# Exploring substitutions in a minibinder against a DUF2116 protein

The target is a DUF2116 family Zn-ribbon domain-containing protein from Flavobacteriales.

Target sequence: MVWFFIGRMFRIKSHRCKECGDRLTGRSDKLFCDDSCRVRHHRKSNSLHALKRGVDHVLQRNRSLLVDLRKSTYAQLNAEDRAFWLRRQGFDFNFHTHVVPLQDGRMAIMCYDEGYVLEGDGILPWKESGRIAGLLAPRALS

Starting minibinder: DDEDDEDDDERLRRYLERQKETLETLEEYIEEQRREGASPEQMRQYLRVERIIERPIELVEALLER

Predicted starting complex, target first:
Amino acid sequence: MVWFFIGRMFRIKSHRCKECGDRLTGRSDKLFCDDSCRVRHHRKSNSLHALKRGVDHVLQRNRSLLVDLRKSTYAQLNAEDRAFWLRRQGFDFNFHTHVVPLQDGRMAIMCYDEGYVLEGDGILPWKESGRIAGLLAPRALS
Amino acid sequence: DDEDDEDDDERLRRYLERQKETLETLEEYIEEQRREGASPEQMRQYLRVERIIERPIELVEALLER
């Protein structure tokens, strides 16, 4: 998995699309395969600027998606399909507020009062009920 | 807009510090669970959670180094 994301570092400098990683043909200063890749890359770059402006907004969106999942029929999907659904809706698995240890020994990864527990290669949504022995106390962004 | 950028950097730094504190607390919790006899499967789950907590730290540090 890790080598796939890193790729072949000493070879990827030669001439590859910055968005999709495909080998480019033509001018050596070409950065993207086409306008679709260029636009997609710039959209991702603008998302990083939005994150710099407010991690809280990312966390609030994540929370909302967890609520949507928990209250929908998609909650009945298996763990991997639930995680896939969240990612397709724009859930950002890179950001959270804190973790909460559970009585069964697992840990919930939280975005405020909504979260998930790792289950196989997927997730199970989990909502804080206020009965948690929270040794890893919440740190809300303000 | 320039004032907003500096305020945003301060928010990111506060978030970063909170995640570092969470990581330290998590590492202490994991070590305690290991001493109390956590199974290899349980330890694998804790290490997966640890990597998840590390991701925002890495990302935010990269953003702030500009």

All structures here are computed, and every binding verdict is a prediction drawn from those models rather than a measurement.

## Candidate 1: D8R, Y15H

The D8R, Y15H variant is predicted to bind far more weakly than the starting design, which remains the current lead. Both substitutions sit in the binder's first helix. Y15 packs against the target's V55, F95 and L141 and hydrogen-bonds to the H96 backbone, whereas the shorter histidine keeps only V55. D8 lies against the target's positively charged K52 and R53, where arginine is probably repelled. The binder shifts, and its P56 and L59 lose the target's F95. Either substitution could be responsible.

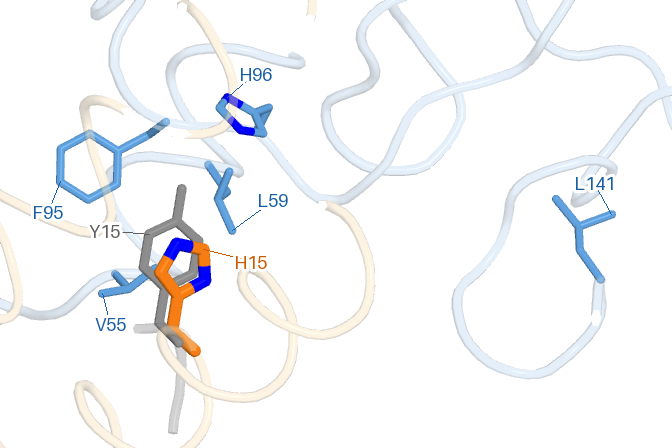
Y15H near the target's V55, F95, H96 and L141, with the old side chain gray, the new one orange and target residues blue. Each close-up shows one of several predicted models, with close polar atoms joined by dashes; the text follows the consensus of the predictions, so the two can differ.

## Candidate 2: D8E, Q42Y, R55K

When D8E, Q42Y and R55K are introduced, the modelled complex is about as tight as before. In the second helix, Y42 turns a glancing contact into packing on the target's D104 and G105, with a hydrogen bond to the D104 backbone, and K55 settles against the target's N94. E8 keeps its negative charge but slips away from the target's K52 and R53. Gains and losses may cancel, and none of the three is kept.

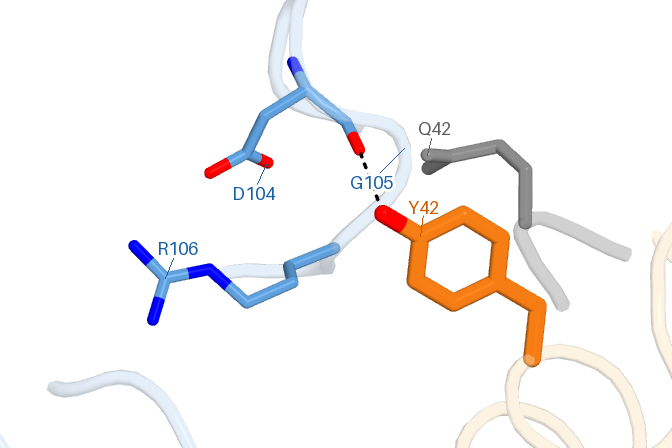
Q42Y beside the target's D104, G105 and R106.

## Candidate 3: D9N, Q19S

D9N and Q19S are evaluated together, and the predicted effect on binding is neutral. Position 9 has no lasting contact with either side chain. Q19 only brushes the target's H96 and T97, so the shorter serine gives up little by losing them. The current lead stands.

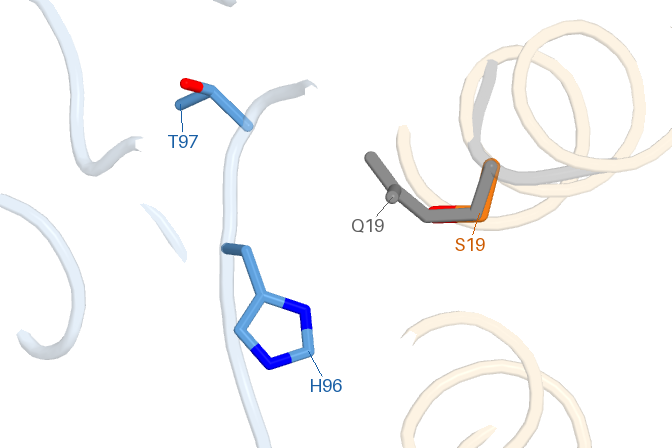
Q19S near the target's H96 and T97.

## Candidate 4: Y29H, Y46F

For Y29H with Y46F, the predicted verdict is inconsequential, and neither is adopted. H29 loses the target's P101, while F46, lacking a hydroxyl, gives up the hydrogen bond to the target's G105 backbone. Both rings still pack on the target's M107, which may be their more important job. The binder also shifts, and a new hydrogen bond from its Q19 to the target's H96 could offset the losses.

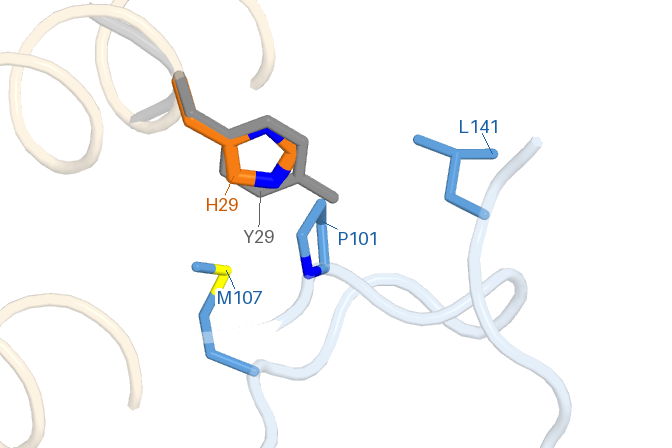
Y29H near the target's P101, M107 and L141, with the old binder overlaid on the new pose.

## Candidate 5: E21A, R55Q, L59H

With E21A, R55Q and L59H in place, the complex is predicted to be weaker, so the current lead stays. L59, in the second helix, packs on the target's N94 and F95. The more polar histidine leaves both and just grazes the target's L51. Q55 loses arginine's faint contact with the target's F93 and N94, and position 21 is off the interface throughout. Removing leucine from the phenylalanine ring is a plausible cause, though it is not tested alone.

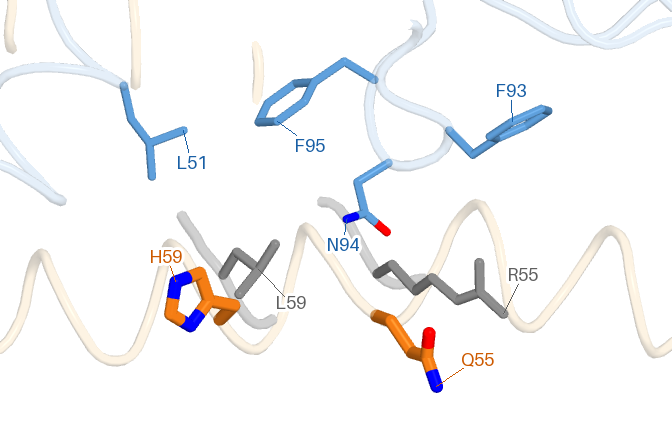
L59H and R55Q near the target's L51, F93, N94 and F95.

## Candidate 6: E21I, Y46E, I53L

The computed call on E21I, Y46E and I53L is neutral, and they are set aside. L53 covers the target's H96 and V99 just as isoleucine does, and I21 stays out of contact. E46 loses the bond to the target's G105 backbone but still rests on M107, so even the ring at this position seems dispensable here. New hydrogen bonds, from the binder's Q19 and R55 to the target's H96 and N94 respectively, may help.

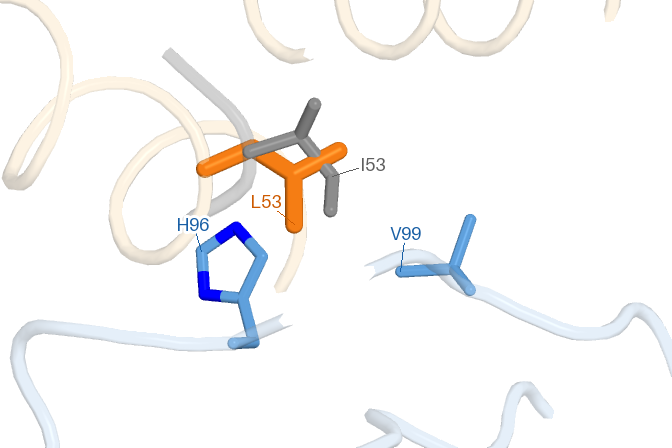
I53L against the target's H96 and V99.

## Candidate 7: D8Q, R11F, Q19E

The D8Q, R11F, Q19E variant comes out as detrimental to predicted binding and is dropped. Some of its contacts look attractive: F11 reaches the target's V55, and E19 packs on and hydrogen-bonds to the target's H96. Q8 keeps the target's K52 but loses R53. Removing a negative charge beside those basic residues may be costly, but the contacts alone do not explain the decline.

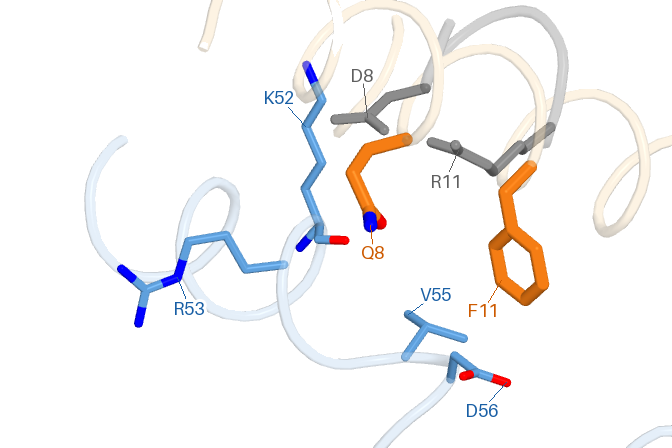
D8Q and R11F near the target's K52, R53, V55 and D56.

## Candidate 8: Q42R, R48K, P56G

Introducing Q42R, R48K and P56G leaves predicted binding much the same, and the current lead holds. K48 reproduces arginine's packing on the target's L118 and its bond to the G120 backbone. R42 gains the target's G105 and R106 and bonds to the D104 backbone. Glycine largely surrenders proline's packing on the target's N94, F95 and H96. The binder's V60 now reaches F95, but its I52 and I53 lose the target's I109 and V99 respectively, which looks like an even trade.

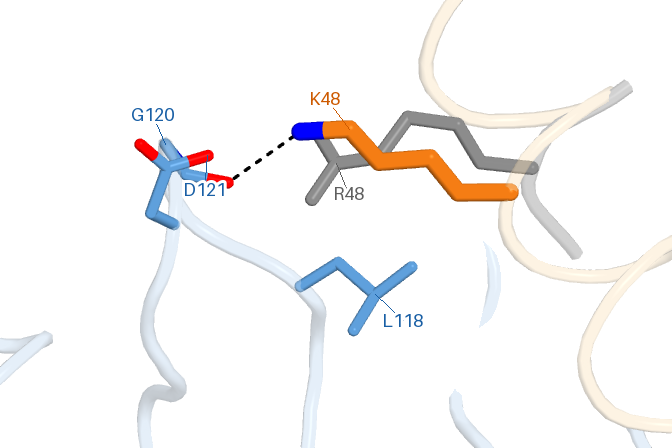
R48K beside the target's L118, G120 and D121.

## Candidate 9: L12Y, Y46H

L12Y and Y46H are assessed as a pair, and the prediction is unfavorable, so neither is kept. The bulkier Y12 presses on the target's L51 and K52, which leucine only skims, while the binder's P56 loses the target's N94. H46 holds the target's M107 without the bond to G105. Candidates 4 and 6 tolerate losing that bond, so suspicion leans toward the tyrosine at 12, although histidine could bring its own penalty.

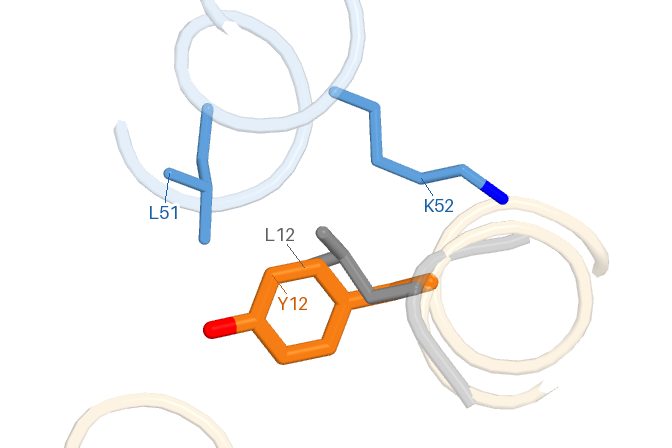
L12Y near the target's L51 and K52, with the old binder overlaid on the new pose.

## Candidate 10: R48E, P56A

R48E with P56A proves inconsequential in the model, leaving the current lead unchanged. Glutamate cannot donate a hydrogen bond to the target's G120 backbone, yet it still packs on L118, suggesting that the side chain's carbon stem matters more than its charge. A56 makes only light contact with the target's N94, F95 and H96. As in candidate 8, the binder's I52 and I53 lose some packing while its Q19 bonds to the target's H96.

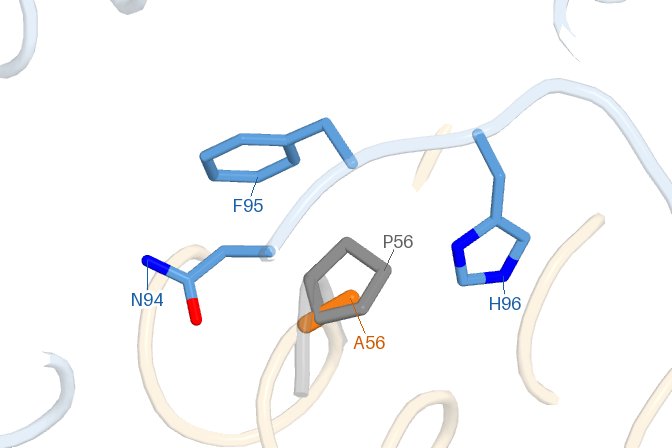
P56A beside the target's N94, F95 and H96.

## Candidate 11: Y15M, L26M, R55E

When Y15M, L26M and R55E are introduced, the predicted complex is far weaker, and the variant is discarded. The model cannot place this binder reliably, so only the old contacts offer clues. Methionine lacks the ring and hydroxyl that Y15 presents to the target's F95 and H96. L26M alters a contact with the target's M107, and R55E reverses a charge near its N94. This second large drop involving Y15 hints at that residue's importance without isolating it.

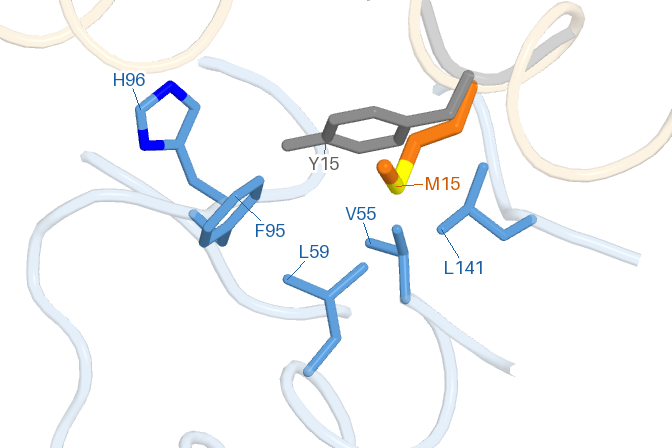
Y15M near the target's V55, F95, H96 and L141, with the variant overlaid on the earlier design's pose.

## Candidate 12: Y46W, V49A

Evaluating Y46W with V49A gives a strongly unfavorable prediction, and the current lead stays. The contacts barely explain it: W46 keeps the bond to the target's G105 backbone and adds packing there, and both new residues still touch the target's M107. Alanine may leave that hydrophobic surface poorly covered, or tryptophan may be too bulky. Touching the same residue evidently does not guarantee an equally good fit.

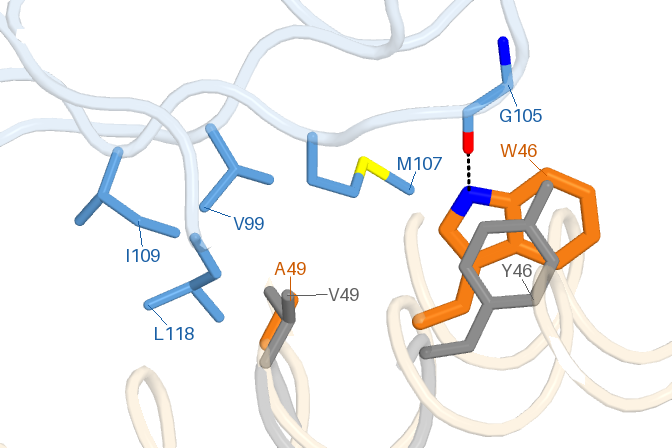
Y46W and V49A near the target's V99, G105, M107, I109 and L118.

## Candidate 13: L26G, Q42N, Y46E

The predicted verdict on L26G, Q42N and Y46E is severely detrimental, with no trustworthy pose, and none is retained. Y46E is tolerated in candidate 6, and Q42 only brushes the target's D104 and G105. That makes L26G the likeliest cause, since glycine removes a side chain from the target's M107 and tends to destabilize helices. Losing leucine and tyrosine together from that patch may compound the damage.

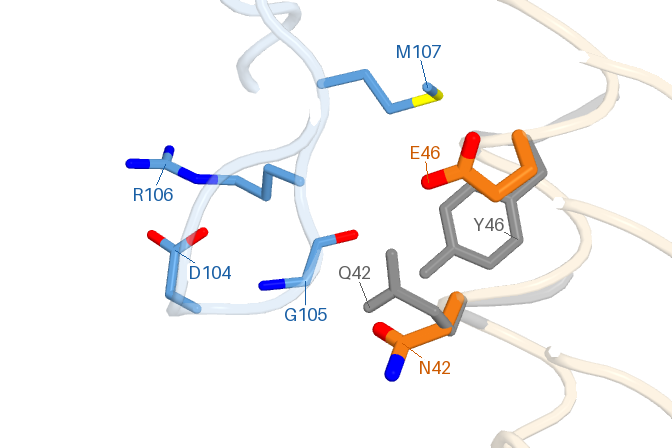
Q42N and Y46E near the target's D104, G105, R106 and M107, with the variant overlaid on the earlier design's pose.

## Candidate 14: L26V, L59V

With L26V and L59V, the modelled complex is about as tight as the current lead, which keeps its place. V26 retains the target's M107 and adds V99, and the binder's T22 also packs on V99. V59 loses the target's N94 but holds F95. Both positions seem to accept a smaller branched hydrophobic residue that preserves the main nonpolar contact.

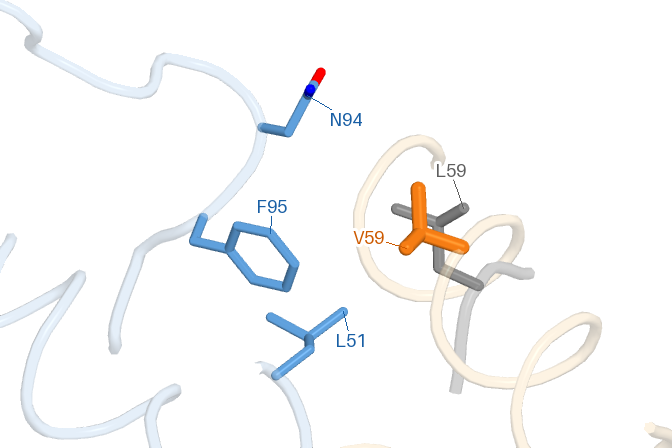
L59V near the target's L51, N94 and F95.

## Candidate 15: R55D, L59F

R55D and L59F receive a strongly unfavorable call for predicted binding and go no further. D55 has no stable contact, and F59 leaves the target's N94 and F95 for its H42. The binder shifts, and its P56 loses F95 too. Phenylalanine may be too large for the leucine site. However, every variant so far that removes the positive charge at binder position 55 also fares worse, so the causes cannot be separated.

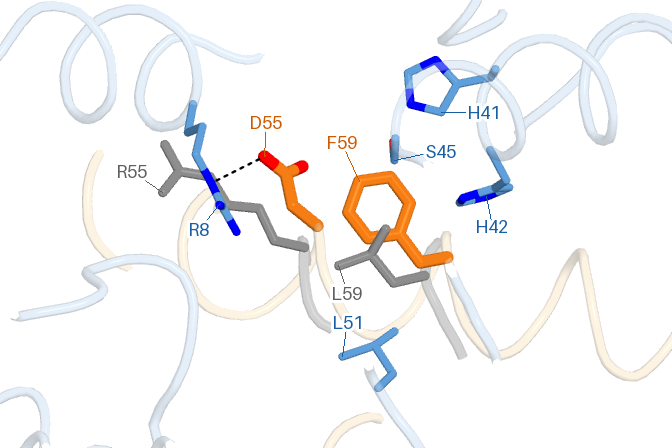
L59F and R55D with the target's R8, H41, H42, S45 and L51, with the old binder overlaid on the new pose.

## Candidate 16: D5E, T25N, R66Q

The D5E, T25N, R66Q variant is predicted to be beneficial and becomes the current lead, carrying all three forward. Positions 5 and 66, near the binder's ends, have no lasting target contact before or after. N25, in the first helix, reaches the target's L141, which threonine does not, and the binder's I52 backbone gains a hydrogen bond to the target's H96. These additions may explain the gain, but no single substitution can be credited.

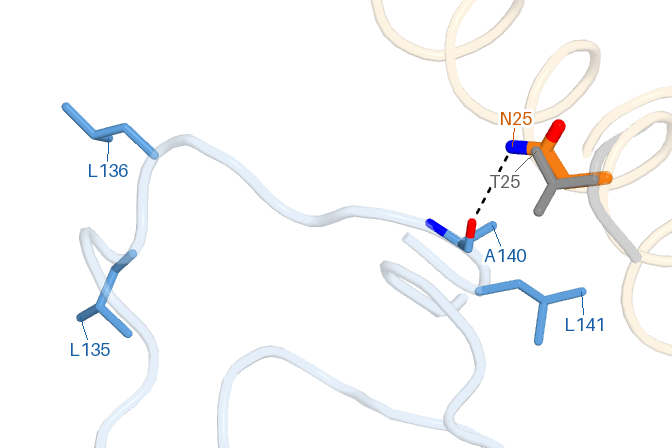
T25N near the target's L135, L136, A140 and L141.

## Candidate 17: T22V, P56G

When T22V and P56G are added, the predicted complex is tighter, and this becomes the current lead. T22 only skims the target's T97, V99 and A140, while valine, similar in shape but nonpolar, packs on H98. G56 gives up most of proline's contacts and the binder shifts: its V60 meets the target's F95, and its Q45 bonds to the target's M107 backbone. The new I52 bond disappears, as does the binder's L63 contact with the target's L51. P56G is part of a neutral combination in candidate 8, so the gain may come from valine or from the pairing.

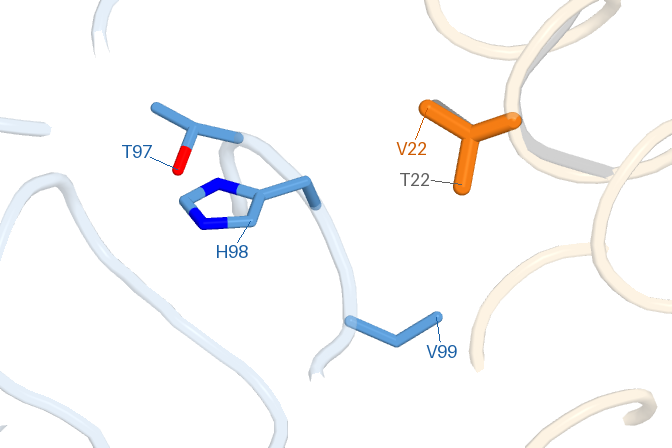
T22V near the target's T97, H98 and V99, with the old binder overlaid on the new pose.

## Candidate 18: D9R, Q45R

D9R and Q45R are evaluated on this background, and the computed call is neutral, so neither is kept. R9 just grazes the target's L51. Q45 packs on the target's R106 and bonds to the M107 backbone, whereas R45 merely brushes G105, perhaps repelled by R106. As the binder shifts, its Y46 loses the bond to G105, but its Q19 bonds to the target's H96 and T97 backbones, possibly compensating.

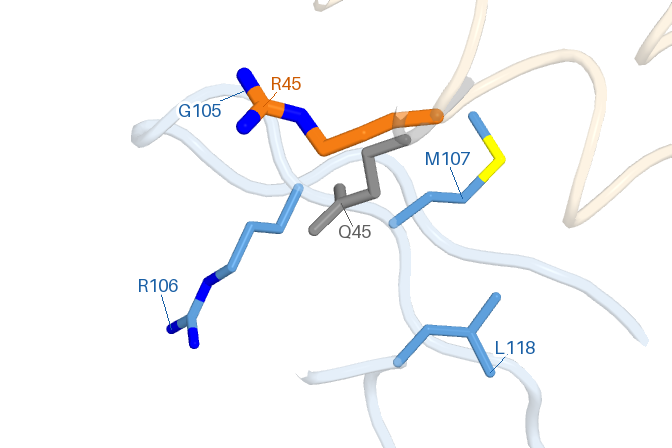
Q45R near the target's G105, R106, M107 and L118.

## The final design

The best design is candidate 17, which carries D5E, T22V, T25N, P56G and R66Q. It has a confidently modelled interface and is predicted to bind better than the starting design.

Final sequence: DDEDEEDDDERLRRYLERQKEVLENLEEYIEEQRREGASPEQMRQYLRVERIIERGIELVEALLEQ

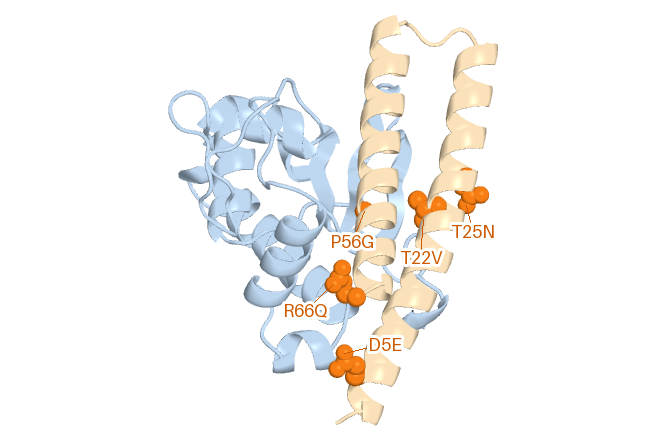
The final complex, with the target pale blue, the binder pale orange and side chains that differ from the start shown as orange spheres.

## What this target wants from a binder

The predictions favor hydrophobic coverage of the target's strands. Binder positions 26, 29, 46 and 49 gather around the target's M107, I52 covers I109 and L118, and I53 covers H96 and V99. Leucine or valine suits 26, valine suits 49, and isoleucine or leucine suits 53. The best design also sets V22 against the target's H98.

Around the target's F95, the models favor tyrosine at binder position 15, which also bonds to the H96 backbone, and leucine or valine at 59. Glycine at 56 accompanies a pose that brings the binder's V60 onto F95 too. An acidic residue at binder position 8, near the target's K52, and a basic one at 55 are the safer choices. The side-chain hydrogen bonds from binder positions 45, 46 and 48 appear negotiable.

Because substitutions come in groups, the warnings are inferences. The predictions argue against replacing Y15, putting glycine at 26, combining tryptophan at 46 with alanine at 49, or placing histidine or phenylalanine at 59. Extra aromatic contacts at 11 and 12 bring no predicted benefit in the combinations tried.